User: The target is a carrier domain-containing protein from Streptomyces.

Target sequence: MSAEVSAPSAPQASAPQPSAPAVITLGTVRELLSDRKIFPGVPDDLGDDSELVLDSLGLVWLLHVVEERYGLVVEPGDDDIANLTSLRRLTEFLSASAAGATDGGDRVDR

Starting antibody Fv, numbered sequentially along each chain: VH: EVQLQQSGADLVKPGASVKLSCTASGFTFNYAYFHWVKQRPEQGLEWIGRILPVFDSIKYDPKFQGKATITTDTSSNTAYLQLSSLTSEDTAVYYCASRNLGFSRVMKYWGQGTSVTVSS VL: DIQMTQSPASLSASVGETVTITCRASGNIRNFLAWYQQKQGKSPQLLVYSASKLADGVPSRFSGSGSGTQYSLKINSLQPEDFGSYYCQHYYRAPWTFGGGTKLEIK

This is the structural model for those sequences.
């Protein structure tokens, strides 16, 4: 009889769903911020804790891309936006949102 | 200051098309979500769809796929809803709604509504 | 697609009473939930967003609560201006559907 080569690990369907959250890392976030048209003021070598300033276009783009690319629905509130001041802070925010605990900082006021 | 101004009422025949407009003032138009909402007489609200103009990102409720077409004209800060192949089921008030900056998807500002009547 | 089931469809109450309107989502909407008020002949107006946050200018007698699939709007000490229709809406994943509405009549 033939060996069990008919399915060489193929049964392990690792087909993430379009809505399945991805692992959000500092590297992921650096890649997201690498578009010079959208983020002209973000250097490639920005330190993890260095000051990050996102303008309105950059933030709208980022929220759009994380939804389209990772299925991640995020609405930062004013307090969240005020705290997105470094790559590390942004990574922590998106990572927490990807873990499914996105009840935090969505504030629609003033 | 912040305003959504909608086009006037329409009386149309079955099978025709209609194009409704919603002009925004006091908005950062490109960066805001613009929604369209239907309300039939004596009935509730139905979300039709929305557009995020800066990316031409459009979503529809599947019930309106093929019925509704959402577009914008950024130079005039105007969103449009086109309804095709009209039937009596399309008789309704149509609202546009938005928020003046696209960090949130909620519908904070609403137009006055446009009445569409489909009659033979 | 996520469907919203809103109850009751209609409600009568007296001025000064407290009422509660509920919405159930067919899937977890993670607090992406808004409440709107619509008075006769007028456009809807936002009351609550993110399940529990009051929109600007909304009186504190309104409150929203809930999580996951179960959400409520509470109106304490009803005033004459509170009668009208109320709608929940989720804005998690499109389509961003409304509940069926609740008509609140002052008895």
């Amino acid at each position: 009889m033939s060996a069990e080569v008919s399915a060489p690990s193929a049964p392990q369907a690792s087909a993430p769903q379009p809505s399945a959250p991805a692992v959000i890392t500092l590297g992921t976030v650096r890649e997201l911020l690498s578009d010079r048209k959208i983020f002209p003021g973000v250097p490639d070598d920005l330190g993890d804790d260095s000051e990050l300033v996102l303008d309105s276009l950059g933030l709208v783009w980022l929220l759009h891309v994380v939804e389209e690319r990772y299925g991640l629905v995020v609405e930062p509130g004013d307090d969240d936006i005020a705290n997105l001041t470094s790559l590390r802070r942004l990574t922590e925010f998106l990572s927490a949102s990807a873990a499914g605990a996105t009840d935090g900082g969505d504030r629609v006021d003033r | 200051e912040v305003q959504l101004q909608q086009s006037g009422a329409d009386l149309v025949k079955p099978g025709a098309s209609v194009k409704l407009s919603c002009t925004a003032s006091g908005f950062t138009f490109n960066y805001a979500y613009f929604h369209w909402v239907k309300q039939r007489p004596e009935q509730g609200l139905e979300w039709i769809g929305r557009i995020l103009p800066v990316f031409d990102s459009i979503k529809y409720d599947p019930k309106f796929q093929g019925k509704a077409t959402i577009t914008t004209d950024t130079s005039s800060n105007t969103a449009y809803l086109q309804l095709s192949s009209l039937t009596s089921e399309d008789t309704a008030v149509y609202y546009c709604a938005s928020r003046n900056l696209g960090f949130s998807r909620v519908m904070k500002y609403w137009g006055q509504g446009t009445s569409v009547t489909v009659s033979s | 697609d996520i469907q919203m089931t809103q109850s009751p469809a209609s409600l009568s109450a007296s001025v000064g009473e407290t009422v509660t309107i509920t919405c159930r989502a067919s899937g977890n909407i993670r607090n992406f939930l808004a409440w709107y008020q619509q008075k006769q002949g007028k456009s809807p107006q936002l009351l609550v967003y993110s399940a529990s946050k009051l929109a600007d200018g909304v009186p504190s007698r309104f409150s929203g609560s809930g999580s996951g699939t179960q959400y409520s709007l509470k109106i304490n000490s009803l005033q004459p201006e509170d009668f009208g229709s109320y709608y929940c809406q989720h804005y998690y994943r499109a389509p961003w559907t409304f509940g069926g509405g609740t008509k609140l009549e002052i008895k």

Reply: All structures and outcomes here come from computation rather than experiment.

User: Is heavy-chain tyrosine 31 to glutamate predicted to reduce affinity for the target?

Reply: No, predicted affinity increases. Tyr31, in CDR-H1, rests against target Ser56 and Leu57. Glutamate keeps both contacts and adds a hydrogen bond to Ser56, which probably helps, since a carboxylate pairs well with a hydroxyl. Heavy-chain Val54 also reaches target Leu57. This design becomes the current lead.

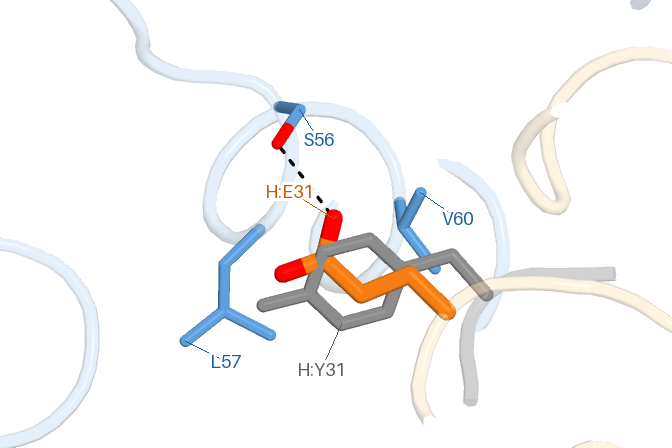
Heavy-chain tyrosine 31 (gray) to glutamate (orange), with target Ser56, Leu57 and Val60 (blue). Each close-up shows one of several predicted models, with close polar atoms joined by dashes; the text goes by what most predictions agree on, which may be fewer bonds.

User: Is light-chain arginine 93 to leucine likely to harm binding?

Reply: No, it is likely neutral. This CDR-L3 position trades a hydrogen bond to the backbone of target Gly71 for nonpolar contact with Val73, and the pose shifts. The exchange appears even, and the current lead stays.

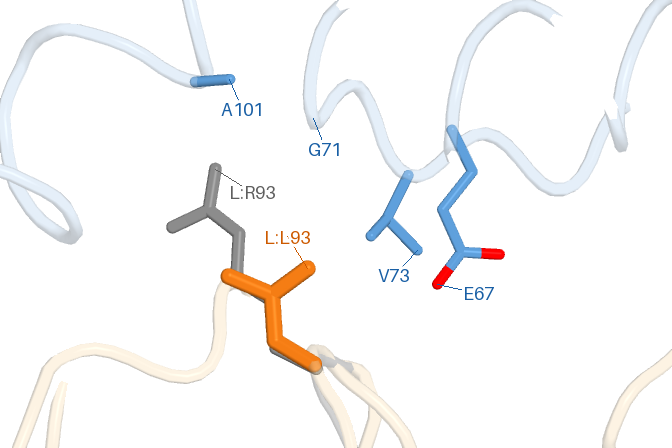
Light-chain arginine 93 to leucine, with target Glu67, Gly71, Val73 and Ala101.

User: Do heavy-chain glutamate 31 to tryptophan, heavy-chain arginine 105 to valine and light-chain arginine 30 to asparagine make a stronger predicted binder?

Reply: No, it is predicted to be far weaker, with no reliable placement on the target. In the current lead, Glu31 hydrogen-bonds to target Ser56, Arg30 to the Gly100 backbone, and Arg105 to the Glu75 backbone while forming a salt bridge with Glu67. All these side chains change at once, so none can be singled out.

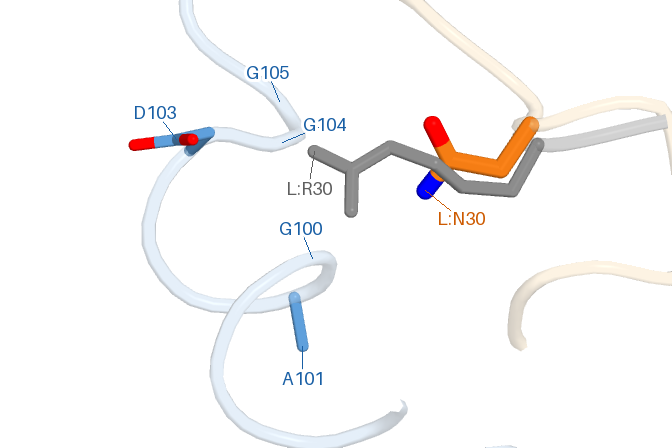
Light-chain arginine 30 to asparagine, with target Gly100, Ala101 and Asp103.

User: Would light-chain tyrosine 91 to arginine make the modelled binder stickier?

Reply: No, it comes out less sticky. A hydrogen bond from CDR-L3 to target Glu75 becomes a salt bridge, but the pose moves and heavy-chain Phe103 loses target Leu63. The charge pair apparently fails to repay that disturbance, so Tyr91 stays.

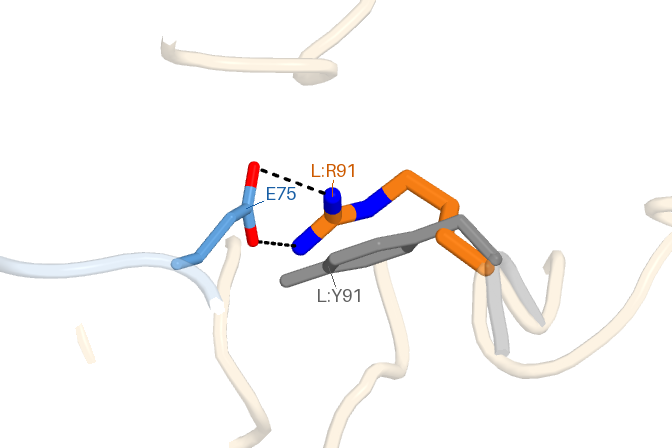
Light-chain tyrosine 91 to arginine, with target Glu75.

User: In what direction, if any, would light-chain asparagine 28 to proline move predicted binding?

Reply: It is expected to stay put. Neither residue at this CDR-L1 position touches the target consistently, and although the pose shifts, the current lead stands.

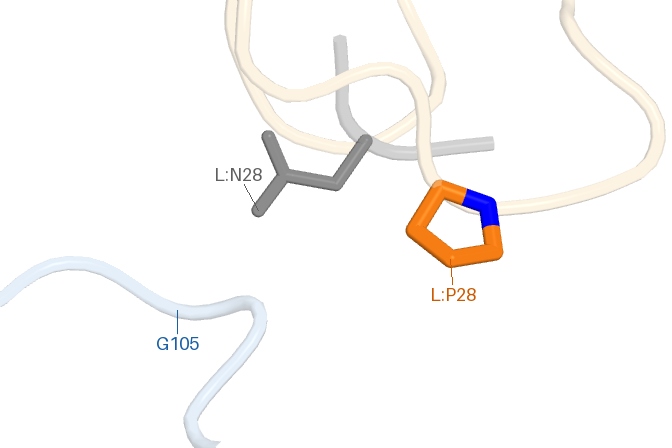
Light-chain asparagine 28 to proline, with target Gly105.

User: Do heavy-chain phenylalanine 55 to serine, heavy-chain arginine 105 to leucine and light-chain arginine 30 to histidine reduce predicted affinity?

Reply: Yes, predicted affinity falls sharply, and no trustworthy pose emerges. In the current lead, Phe55 in CDR-H2 lies against target Leu57, Val60, Trp61 and His64, a largely nonpolar patch that little, polar serine seems ill suited to cover. Both arginines are also removed again, so the blame cannot be divided.

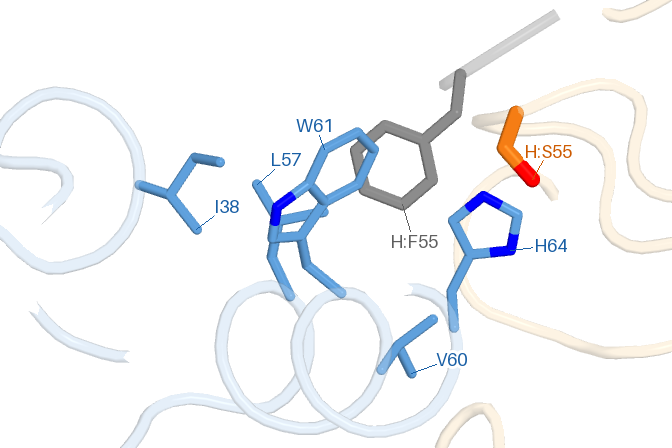
Heavy-chain phenylalanine 55 to serine, with target Ile38, Leu57, Val60, Trp61 and His64.

User: Is heavy-chain isoleucine 58 to threonine likely to harm binding?

Reply: No, likely neutral. The pose changes, but this CDR-H2 position has no lasting target contact with either side chain. The current lead is kept.

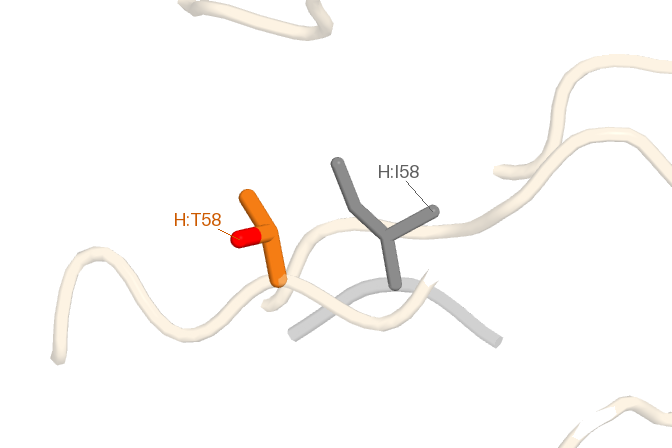
Heavy-chain isoleucine 58 to threonine, with no target residue close enough to draw.

User: Is the design with heavy-chain serine 104 to glycine, light-chain tyrosine 92 to glycine and light-chain arginine 93 to threonine a stronger predicted binder?

Reply: No, it is predicted to be weaker and is set aside. The hydrogen bonds from Ser104 to target Glu75 and from Arg93 to Gly71 disappear. Where Tyr92 lay against target Val73, glycine only grazes Val73 and Glu67. The pose shifts, and light-chain Phe32 leaves target Glu75. Together, the smaller residues seem to loosen the hold on this target loop.

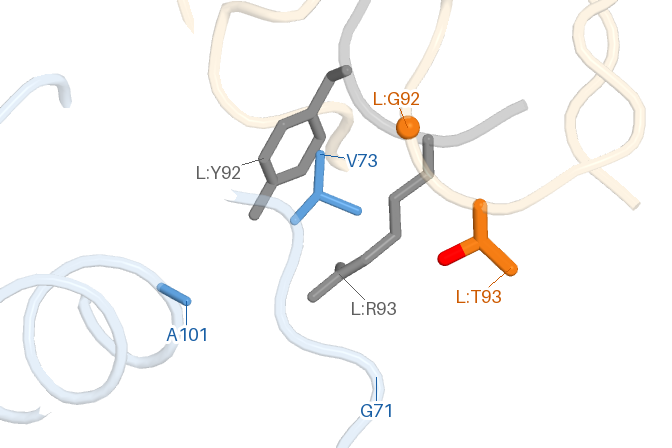
Light-chain tyrosine 92 to glycine and arginine 93 to threonine, with target Gly71, Val73 and Ala101.

User: Does heavy-chain phenylalanine 55 to tyrosine make the binder stickier in the predictions?

Reply: No, it is predicted to be less sticky. In a shifted pose, tyrosine keeps target Trp61 and picks up Pro8, but gives up Leu57, Val60 and His64. The added hydroxyl may fit poorly on this greasy surface. Phe55 remains.

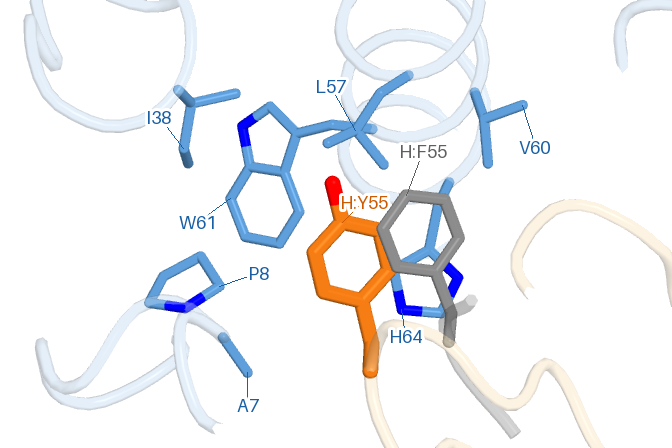
Heavy-chain phenylalanine 55 to tyrosine, with target Pro8, Leu57, Val60, Trp61 and His64.

User: Which way, if any, would light-chain glycine 27 to leucine move predicted binding?

Reply: Downward, so the computed result leaves Gly27 in place. Neither residue holds a target contact, yet the pose moves and heavy-chain Val54 loses target Leu57. CDR-L1 may need glycine's flexibility, but the contacts do not establish a cause.

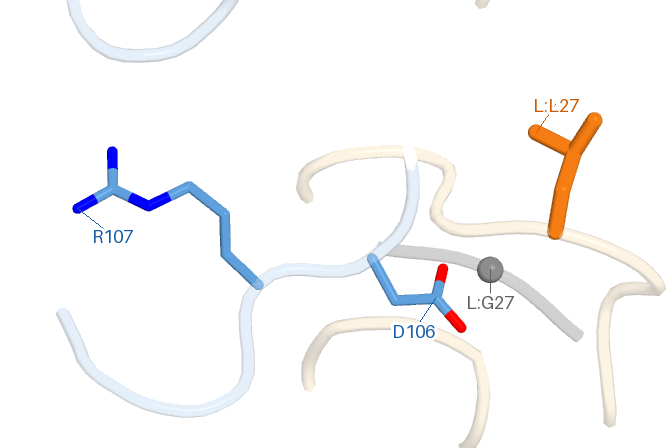
Light-chain glycine 27 to leucine, with target Asp106 and Arg107.

User: Does heavy-chain leucine 101 to threonine reduce predicted affinity?

Reply: No, predicted affinity rises. Neither residue makes steady contact with the target, but nearby heavy-chain Phe103 gains contact with target Ser56. The benefit may be indirect, through how CDR-H3 sits. This design is now the current lead.

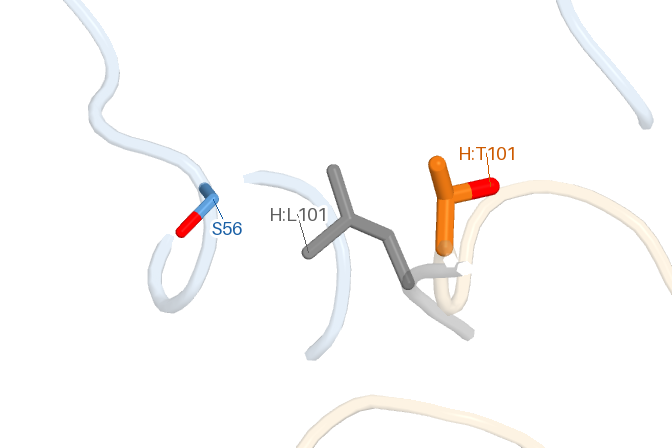
Heavy-chain leucine 101 to threonine, with target Ser56.

User: Is heavy-chain arginine 105 to isoleucine likely to harm binding?

Reply: Yes, likely harmful. Isoleucine keeps this CDR-H3 position against target Val73 but loses the Glu67 salt bridge and the contacts with Glu75. As the pose shifts, light-chain Tyr92 and Arg93 release target Val73 and Gly71. Heavy-chain Tyr33 gains a hydrogen bond to target His64, and heavy-chain Arg50 gains salt bridges to Glu67 and Glu68, without making up the loss. A long, positive side chain seems to suit this acidic spot, and Arg105 stays.

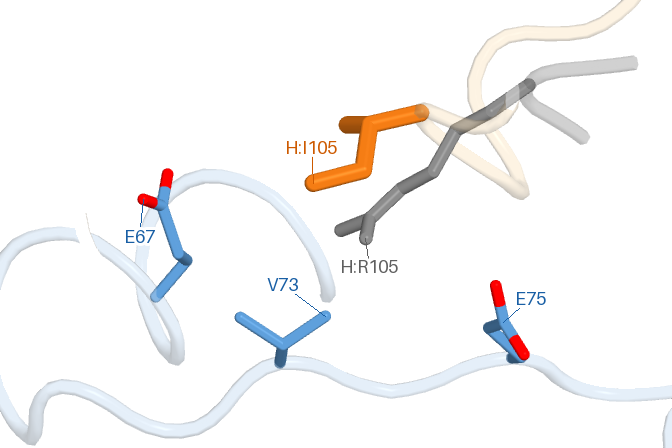
Heavy-chain arginine 105 to isoleucine, with target Glu67, Val73 and Glu75.

User: Do heavy-chain isoleucine 58 to threonine, heavy-chain methionine 107 to leucine and light-chain arginine 93 to leucine make a stronger predicted binder?

Reply: Yes, it is predicted to be stronger, and all three enter the current lead. Positions 58 and 107 make no steady target contact before or after, while Leu93 replaces the hydrogen bond to target Gly71 with packing against Gly71 and Val73. In the new pose, heavy-chain Tyr33 hydrogen-bonds to target His64, heavy-chain Arg50 pairs with Glu68, and heavy-chain Phe55 exchanges Val60 and His64 for Ile38. Thr58 and Leu93 were each neutral on an earlier lead, but Leu107 is untested alone, so the credit goes to the combination.

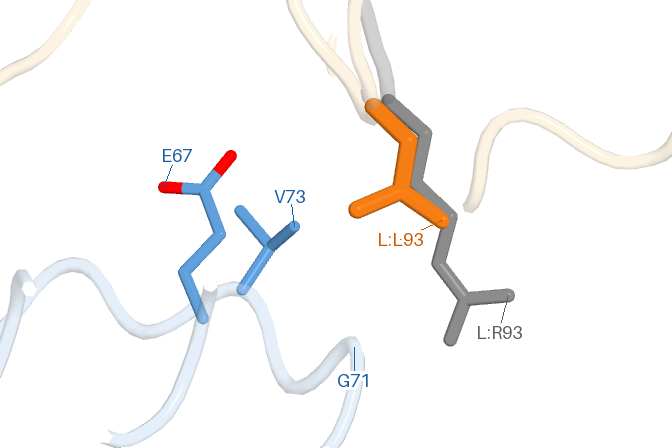
Light-chain arginine 93 to leucine, with target Glu67, Gly71 and Val73.

User: Would heavy-chain leucine 52 to valine make the modelled binder stickier?

Reply: No, it comes out less sticky and is dropped. Leu52 in CDR-H2 sits against target Val60 and His64, whereas valine only brushes His64, probably because it is too short. The pose adjusts and heavy-chain Phe55 returns to those residues, but it leaves target Ile38, and heavy-chain Tyr33 loses its hydrogen bond to His64.

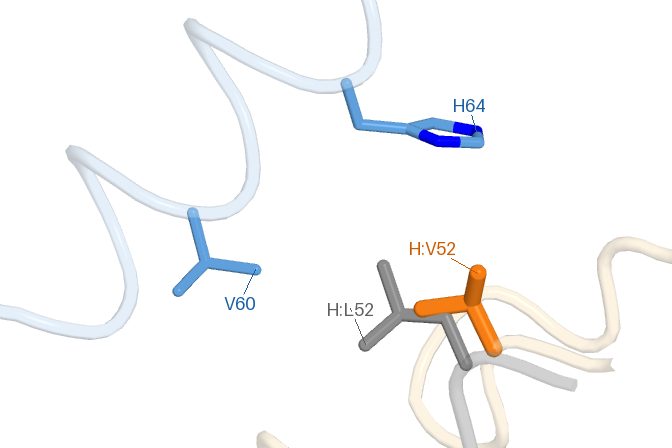
Heavy-chain leucine 52 to valine, with target Val60 and His64.

User: Where would heavy-chain glutamate 31 to tyrosine, threonine 58 to isoleucine and threonine 101 to leucine together move predicted binding?

Reply: Downward in the predictions, so the current lead holds. These substitutions restore starting residues. Tyr31 still touches target Ser56 and Leu57 but lacks the hydrogen bond, Ile58 makes no steady contact, and Leu101 just skims Ser56 and Val60. The pose shifts, and heavy-chain Val54 loses target Leu57. This agrees with the earlier gains at 31 and 101 without separating their shares.

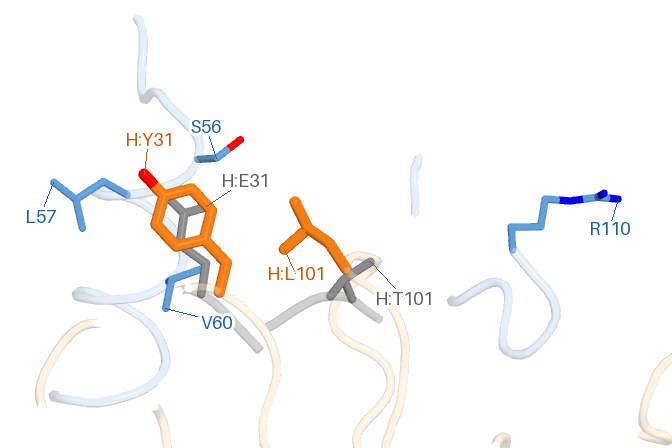
Heavy-chain glutamate 31 to tyrosine and threonine 101 to leucine, with target Ser56, Leu57, Val60 and Arg110.

User: Does heavy-chain aspartate 56 to asparagine reduce predicted affinity?

Reply: No, predicted affinity seems steady. The pose shifts, but neither residue at this CDR-H2 position engages the target consistently, which may be why the charge matters little. Asp56 is retained.

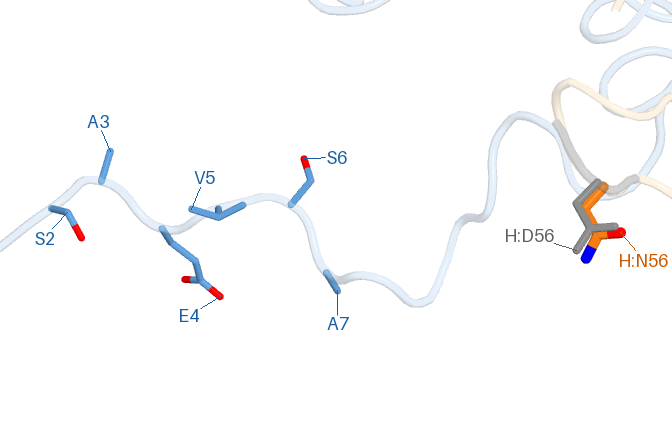
Heavy-chain aspartate 56 to asparagine, with target Ser2 through Ala7.

User: Which design is best overall?

Reply: The one carrying heavy-chain Glu31, Thr58, Thr101 and Leu107 with light-chain Leu93. It is predicted to bind far better than the starting antibody, with a confidently modelled interface.

Its sequence: VH: EVQLQQSGADLVKPGASVKLSCTASGFTFNEAYFHWVKQRPEQGLEWIGRILPVFDSTKYDPKFQGKATITTDTSSNTAYLQLSSLTSEDTAVYYCASRNTGFSRVLKYWGQGTSVTVSS VL: DIQMTQSPASLSASVGETVTITCRASGNIRNFLAWYQQKQGKSPQLLVYSASKLADGVPSRFSGSGSGTQYSLKINSLQPEDFGSYYCQHYYLAPWTFGGGTKLEIK

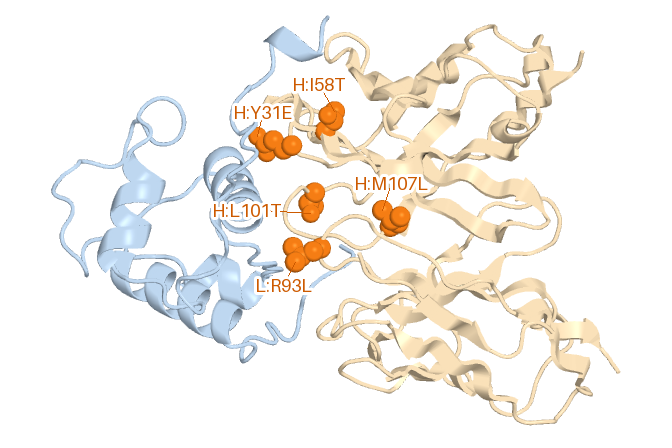
The whole final complex, with the target pale blue, the binder pale orange and side chains that differ from the start as orange spheres.

User: What does this target want from a binder?

Reply: The predictions favor nonpolar cover for its helical face: heavy-chain Leu52 on target Val60 and His64, Val54 on Leu57, Phe55 on Ile38, Leu57 and Trp61, and Phe103 on Leu59, Val60, Leu63 and Ile81.

Around that, they favor matched polar partners. Heavy-chain Glu31 hydrogen-bonds to target Ser56, Tyr33 and Ser57 to His64, and Ser104 to Glu75. Heavy-chain Arg105 pairs with target Glu67, and Arg50 and Lys59 with Glu68. Light-chain Phe32, Tyr92 and Leu93 cover target Val73, though arginine at 93 does about as well when compared singly. Away from direct contact, heavy-chain Thr101 and light-chain Gly27 are preferred.

The predictions argue against shortening heavy-chain Leu52, adding a hydroxyl to Phe55, replacing Arg105 with a nonpolar residue, or shrinking several side chains that meet the target's Gly71 to Glu75 loop at once. Even a new salt bridge, as with light-chain Arg91, can come with weaker predicted binding when packing elsewhere is lost.